Student: The target is the hydrogenase maturation factor HypA from Bacteroidales: MHEFSLALNIVDVVTEYAVKENALEVREVEIEVGELSGVVREALEFALKSAVKGTLLEKAECHIKIIKGEVRCNQCQFEFETNNFYTECPECHSYSFEIIKGKELRVASIVIE

The starting design is a 63-residue minibinder: VRYFKRPRTRLLFEYYEDENGNIRMYTYKAITRYEYEDGEEIYIEEYFYDKDGNLIEVRVRKQ

Computed backbone of the complex, before any changes:
């Protein structure tokens, strides 16, 4: 499962930093997920519940912050928000654009004790 | 009676793109110290440290 592998990677990164700080446990994890990342939020949430078992994160509250997709039209340079790649530029009707934001899948912060 | 609880540490992850186009990350810390009197929280002190351990900012909030 794609989201489970992502959840395991998140746990590994958080654990690495928590161990460096000699933490007794991780209380919170804030995760940023882009709308254009291909990650299903609810699936990642479910996968994280399984992935944290037996780790420093077992009792952590995991929070997912959604980052809105933003694209720039390659033809006319107009920038606009979108939640999918099948949209057209509202100015010139091109389907060719560059992603400015929305591919994120990363840890934003953790709270340790 | 005044007392202190164990500090709470938040590690913040900042992402940036270097000159070669690689995504780099660094962490910095916000350490929150709580002071209590008669079961009431009276001070919150937040200490912000850069990745090298240098103190860069202190914020204090009072009840």
């Amino acid at each position: 499962m794609h989201e489970f592998s992502l959840a395991l990677n998140i746990v590994d990164v958080v654990t690495e930093y928590a161990v460096k700080e000699n933490a007794l446990e991780v209380r919170e994890v804030e995760i940023e997920v882009g709308e254009l990342s291909g990650v299903v939020r609810e699936a990642l949430e479910f996968a994280l519940k399984s992935a944290v078992k037996g780790t420093l994160l077992e009792k952590a509250e995991c929070h997912i912050k959604i980052i809105k997709g933003e694209v720039r039209c390659n033809q006319c340079q107009f920038e606009f928000e979108t939640n999918n790649f099948y949209t057209e530029c509202p100015e010139c009707h091109s389907y060719s654009f560059e992603i400015i934001k929305g591919k994120e899948l990363r840890v934003a912060s953790i709270v340790i004790e | 009676v005044r007392y202190f609880k164990r500090p709470r540490t938040r590690l913040l992850f900042e992402y940036y793109e270097d000159e070669n186009g690689n995504i780099r990350m660094y962490t910095y810390k916000a350490i929150t110290r709580y002071e209590y009197e008669d079961g009431e929280e009276i001070y919150i002190e937040e200490y912000f440290y850069d990745k090298d351990g240098n103190l860069i900012e202190v914020r204090v909030r009072k009840q």

Where do they meet?

Tutor: All structures and binding effects here are computed, not measured. The binder's first strand pairs with a target strand, forming backbone hydrogen bonds from T9, L11 and F13 to target I112, I110 and A108. Binder R8 and R10 make salt bridges with target E113 and E28, while Y15 lies against target R106 and V107. On the second strand, M25 and T27 meet Y17 of a target helix, and K29 pairs with target E21.

Student: What happens with R10T and F13Q?

Tutor: The predicted effect is strongly negative, and no reliable complex emerges. Threonine cannot reproduce R10's salt bridge, and glutamine puts a polar group where F13 rests against target Y17, V107 and I110. Either could be responsible.

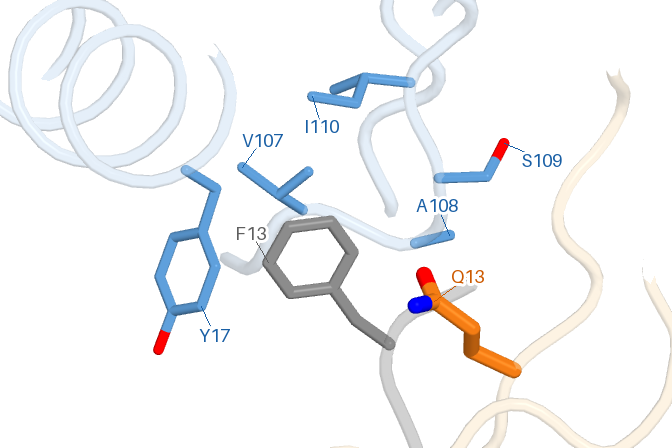
F13Q overlaid on the earlier pose near target Y17, V107 and I110, with the old side chain gray, the new one orange and target residues blue. The close-ups each come from a single predicted structure, whose polar contacts are dashed; the text goes by what most predictions agree on, which may be fewer bonds.

Student: And L11E with V60L?

Tutor: A large predicted loss, with the docking left uncertain. Binder V60 has no lasting target contact, but L11 touches target Y17, E21 and I110. Glutamate there may be disfavored beside both a nonpolar surface and another acid.

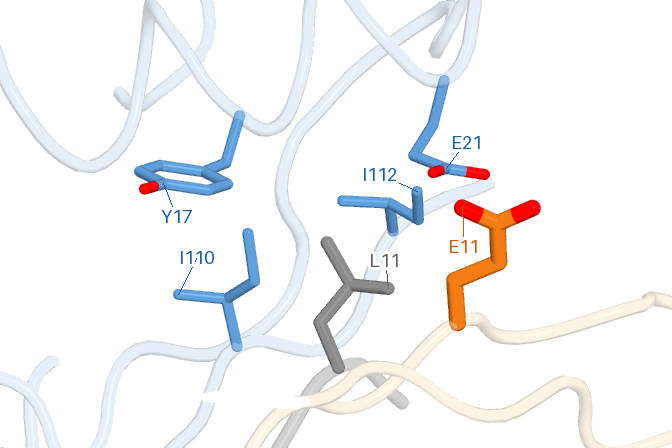
L11E overlaid on the earlier pose near target Y17, E21, I110 and I112.

Student: What about R10L, F13D and K29W?

Tutor: This variant is far inferior by the score and cannot be placed confidently. It removes the charges that pair with target E28 and E21 and puts an acid in place of F13's ring, so there are several plausible causes.

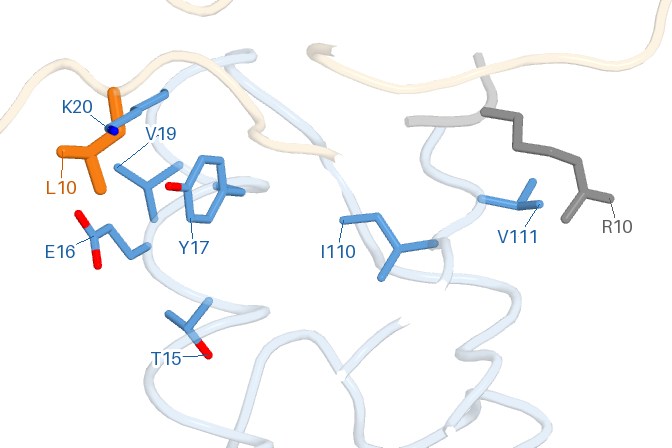
R10L overlaid on the earlier pose, with target Y17, I110 and V111 among the residues drawn.

Student: How do Y26R, T27I and T32V fare?

Tutor: They bring a large predicted gain, and this variant becomes the working design. Binder I27 lies against target Y17 as threonine did, and its fully nonpolar side chain may suit the ring better. R26 only grazes Y17, and position 32 stays clear of the target. Elsewhere, binder R6 gains target L24 and E113 and M25 gains target V13, while L11 gives up packing with Y17 and E21, and F13 with A108. No single change can claim the credit.

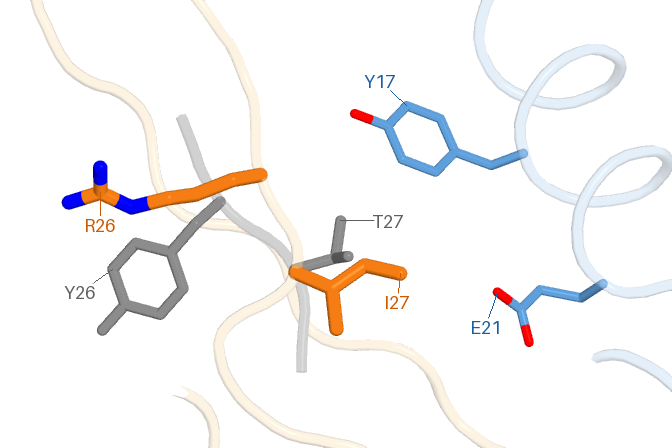
T27I and Y26R with target Y17 and E21.

Student: Then P7Q, L11F and L12I?

Tutor: The predicted effect is negative. Binder F11 keeps leucine's contacts with target I110 and I112 and adds Y17 and E21, while positions 7 and 12 remain peripheral. However, R6 loses target L24, T9 its packing on I112, and M25 a hydrogen bond to Y17. The bulkier ring may nudge its neighbors away.

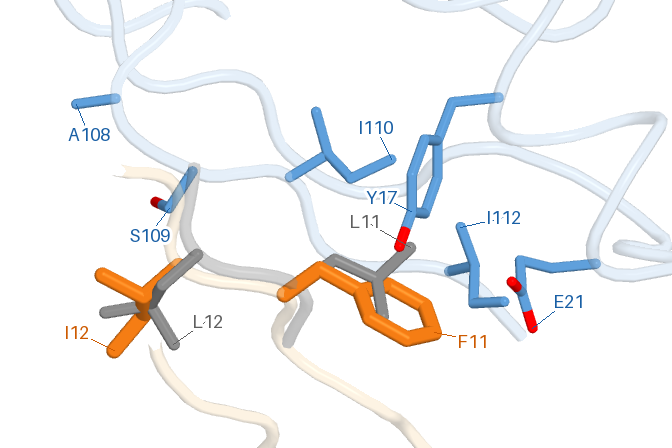
L11F and L12I with target Y17, E21, I110 and I112.

Student: What do E19K, E40Y and I42V do?

Tutor: They give a large predicted loss, though none holds a target contact before or after. Binder R6 loses target L24 and E113 and L11 loses I112, while K29 gains a salt bridge to E21 and F13 packs against A108. The contacts offer no clear cause.

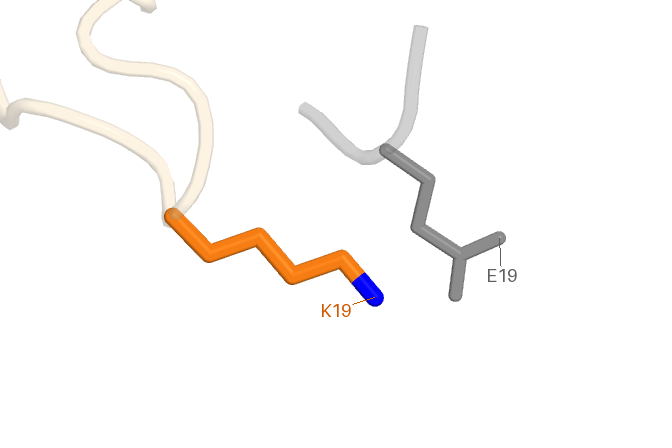
E19K with the old binder overlaid on the new pose and no target residue close enough to draw.

Student: Suppose the changes are R6Y, R10S and F13Y.

Tutor: The result is far inferior by the score, without a dependable binding pose. Tyrosine keeps the ring at binder position 13 but adds a hydroxyl in a largely nonpolar setting. Serine also forfeits the salt bridge to target E28, and R6 is replaced, so tyrosine's own effect is unknown.

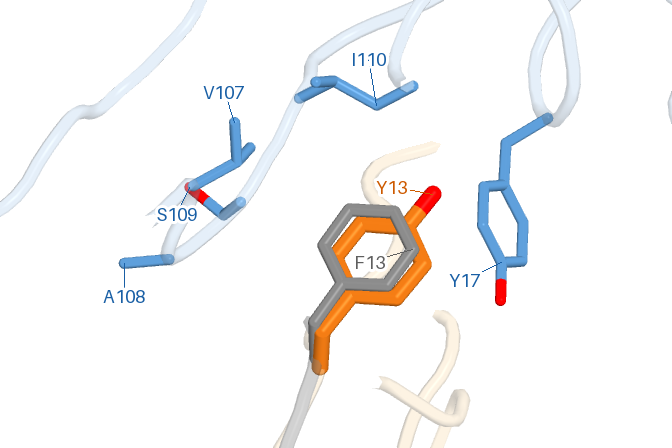
F13Y overlaid on the earlier pose near target Y17, V107 and I110.

Student: How about R10Y with L11I?

Tutor: The predicted effect is strongly negative. Binder I11 preserves leucine's contacts with target I110 and I112. Y10 still touches target V111 but loses the E28 salt bridge and the S109 hydrogen bond, which suggests that arginine's polar end matters. M25 also loses its hydrogen bond to target Y17.

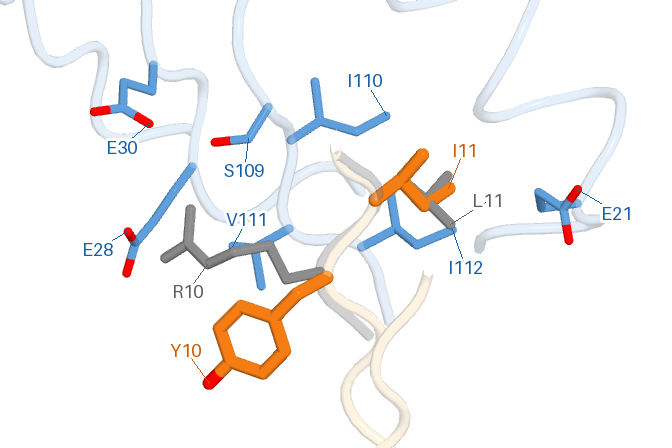
L11I and R10Y with target E28, S109, I110, V111 and I112.

Student: What comes of L11D, Y15L and R26I?

Tutor: A large predicted loss, and the model finds no convincing complex. Aspartate brings charge to where L11 meets target I110 and I112, and leucine lacks the hydroxyl with which Y15 can bond to the target V107 backbone. R26 has little contact to lose.

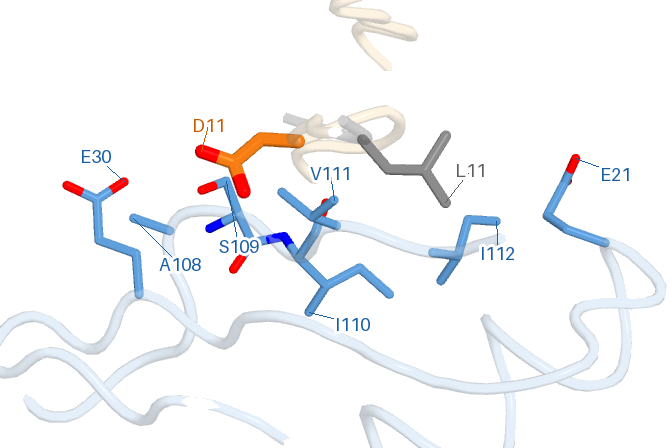
L11D overlaid on the earlier pose near target E21, I110 and I112.

Student: And R10M, L11M and I27Q?

Tutor: By the score they are far inferior, and the binder's placement is unresolved. Methionine is long like arginine but has no charge for target E28. M11 stays nonpolar but is more flexible than leucine, and Q27 sets a polar group where isoleucine meets target Y17. Each may contribute.

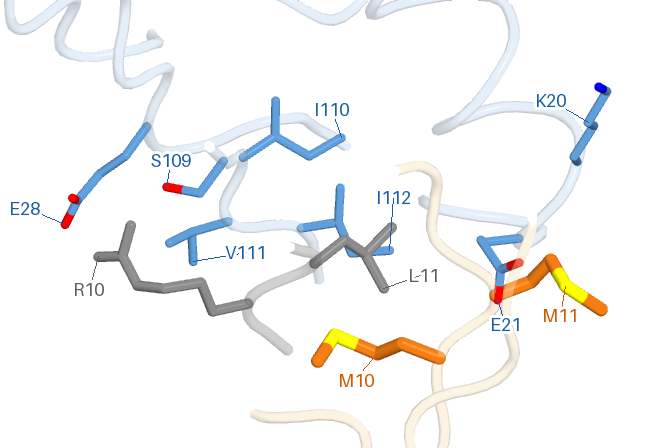
L11M and R10M overlaid on the earlier pose near target E28, S109, I110 and I112.

Student: What is predicted for P7F, Y15F and R26V?

Tutor: A loss. Binder F15 still lies against target R106 and V107, but without the hydroxyl, the hydrogen bond to V107 disappears. Positions 7 and 26 only brush the target either way. R6 also loses target L24 and E113, and L11 loses I112, so the hydroxyl may be just part of the explanation.

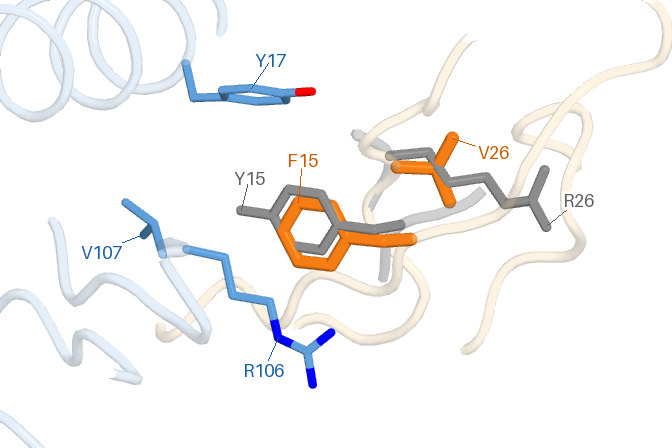
Y15F and R26V with target Y17, R106 and V107.

Student: How does N20D with E40Y compare?

Tutor: The predicted effect is positive, and both changes join the working design. Neither the loop position 20 nor position 40 on the binder's third strand keeps a target contact, so the interface does not explain the gain. E40Y also appeared in a losing variant, so its own contribution is unclear.

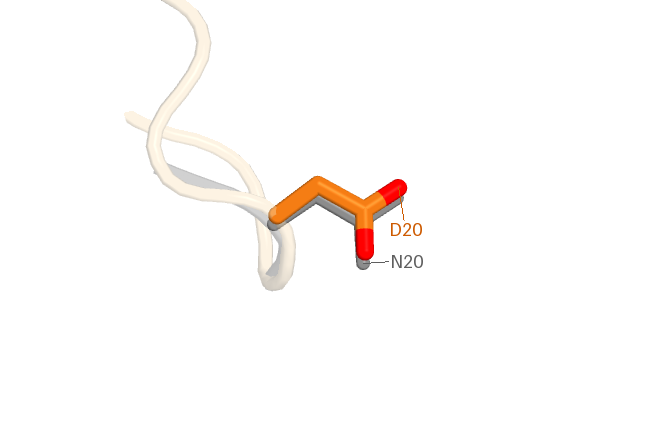
N20D, with no target residue close enough to draw.

Student: What about P7A and R8L?

Tutor: That pair gives a large predicted loss. Binder R8 touches target R27, V111 and E113, whereas leucine retains only E113, without the salt bridge. Removing the like charge beside target R27 apparently does not compensate. A7 stays marginal, though losing proline could loosen the loop, and R6 and T9 also lose packing.

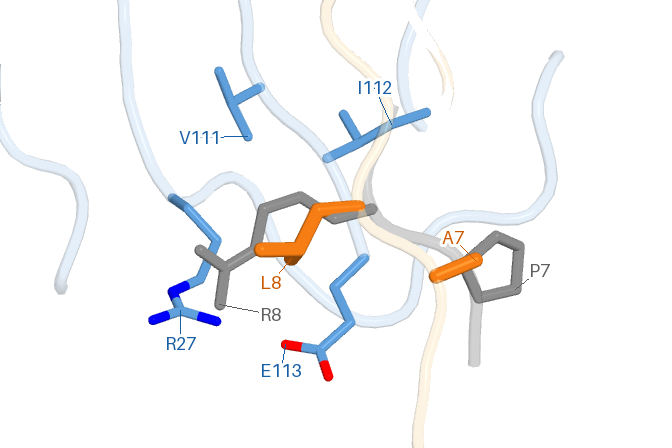
R8L and P7A with target R27, V111, I112 and E113.

Student: And R6M, R10V and Y15V?

Tutor: The predicted effect is strongly negative, with no trustworthy pose. Methionine might still reach target L24 from position 6, but the short valines cannot supply R10's salt bridge or Y15's side-chain hydrogen bond.

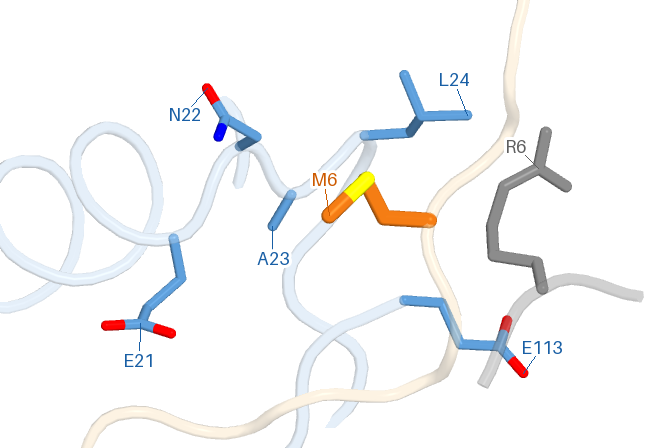
R6M overlaid on the earlier pose near target L24 and E113.

Student: Where do R8M, R10F and L12N lead?

Tutor: To a large predicted loss and an uncertain binding mode. The arginines that pair with target E113 and E28 both become nonpolar, which is the likeliest cause. Binder L12 only skims target A108 and S109, though asparagine may suit a strand less well.

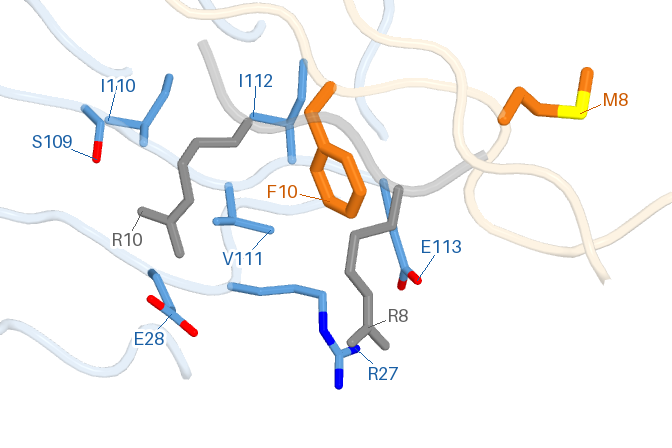
R8M and R10F overlaid on the earlier pose near target R27, E28, V111 and E113.

Student: What happens with R6S, R10Y and R26L?

Tutor: This variant is far inferior by the score, and no firm arrangement is modelled. Serine is probably too short to reach target L24, and tyrosine again removes the charge facing target E28. The binder also loses positive charge at position 26, on the fringe of the interface.

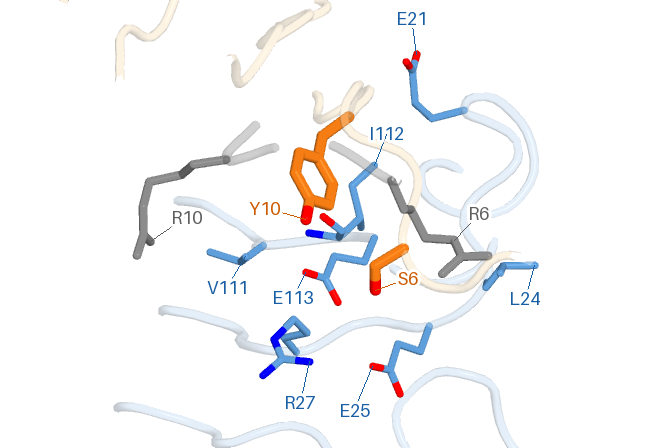
R10Y and R6S overlaid on the earlier pose near target L24, V111 and E113.

Student: And R6I, R10E and F13W?

Tutor: A large predicted loss, with no credible docking. Binder E10 would face target E28 with the same charge, and tryptophan may be too bulky for the space F13 fills by target Y17 and I110. Their effects cannot be separated from that of R6I.

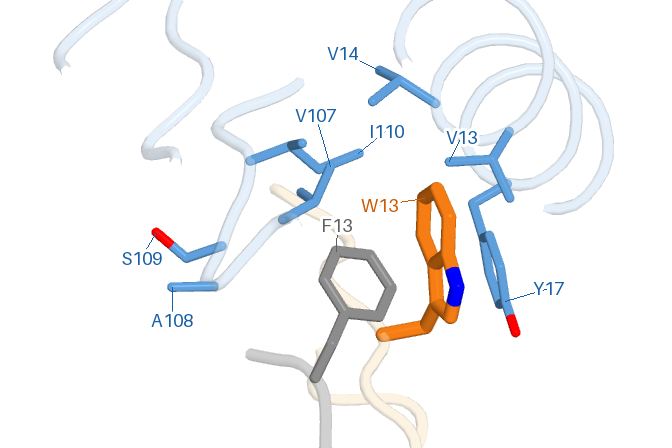
F13W overlaid on the earlier pose near target V13, Y17, V107 and I110.

Student: How do Y15L and I27V do?

Tutor: They are inferior by the score. Binder L15 keeps target R106 but loses both packing and the hydrogen bond at V107. V27 still meets target Y17, with a smaller side chain. F13 gains a backbone hydrogen bond to target R106, which seemingly does not make up the difference.

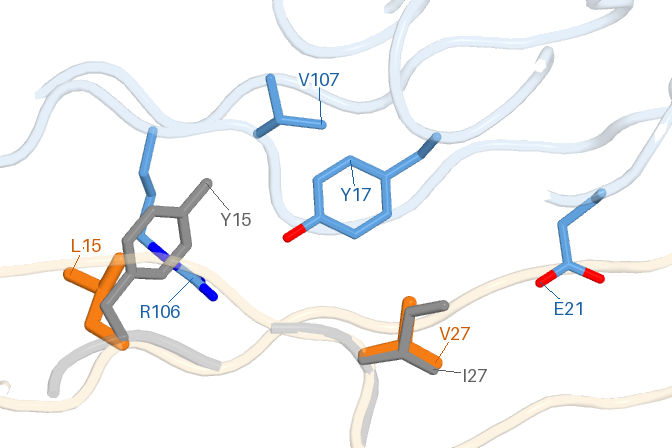
Y15L and I27V with target Y17, R106 and V107.

Student: What about P7K and F13M?

Tutor: The predicted effect is strongly negative, and the binder shifts on the target. K7 gains a salt bridge to target E21 and a backbone bond to I112. M13 touches only target V13 and V107, losing phenylalanine's broad contact and the backbone bond to A108. R6, R8 and T9 lose packing too, so the new bonds seem to come at the expense of the original fit.

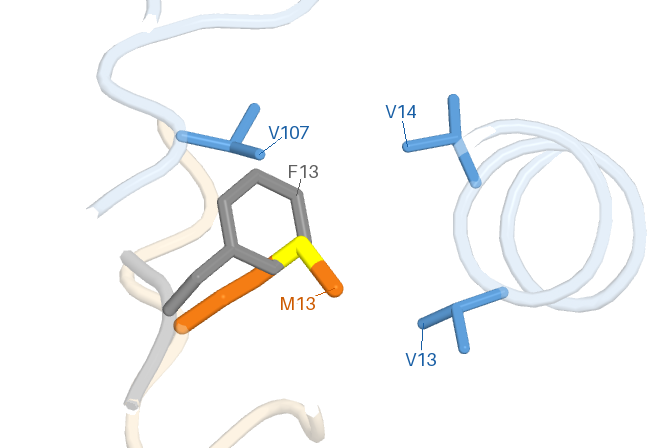
F13M with the old binder overlaid on the new pose, near target V13, V14 and V107.

Student: Which design is best overall?

Tutor: The one carrying N20D, Y26R, T27I, T32V and E40Y. It has a confidently modelled interface and a large predicted gain over the start: VRYFKRPRTRLLFEYYEDEDGNIRMRIYKAIVRYEYEDGYEIYIEEYFYDKDGNLIEVRVRKQ

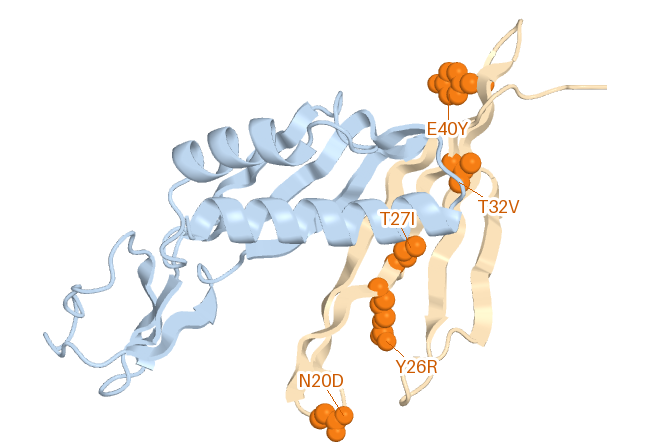
The final complex, with the target pale blue, the binder pale orange and side chains that differ from the start as orange spheres.

Student: So what does this target want from a binder?

Tutor: The predictions favor a strand paired with target A108 to I112 through binder positions 9, 11 and 13. They favor arginines at 8 and 10 for target E113 and E28, leucine at 11 against I110 and I112, and phenylalanine at 13 across Y17, V107 and I110. Tyrosine at 15 supplies both packing and a hydrogen bond at target V107. Nonpolar M25 and I27 cover target Y17, and R6 reaches target L24.

They argue against removing the charges at 8 and 10, putting acids at 11 or 13, replacing F13, or dropping Y15's hydroxyl. Since every variant combines changes, these preferences are inferences, and an added contact alone is no assurance of a predicted gain.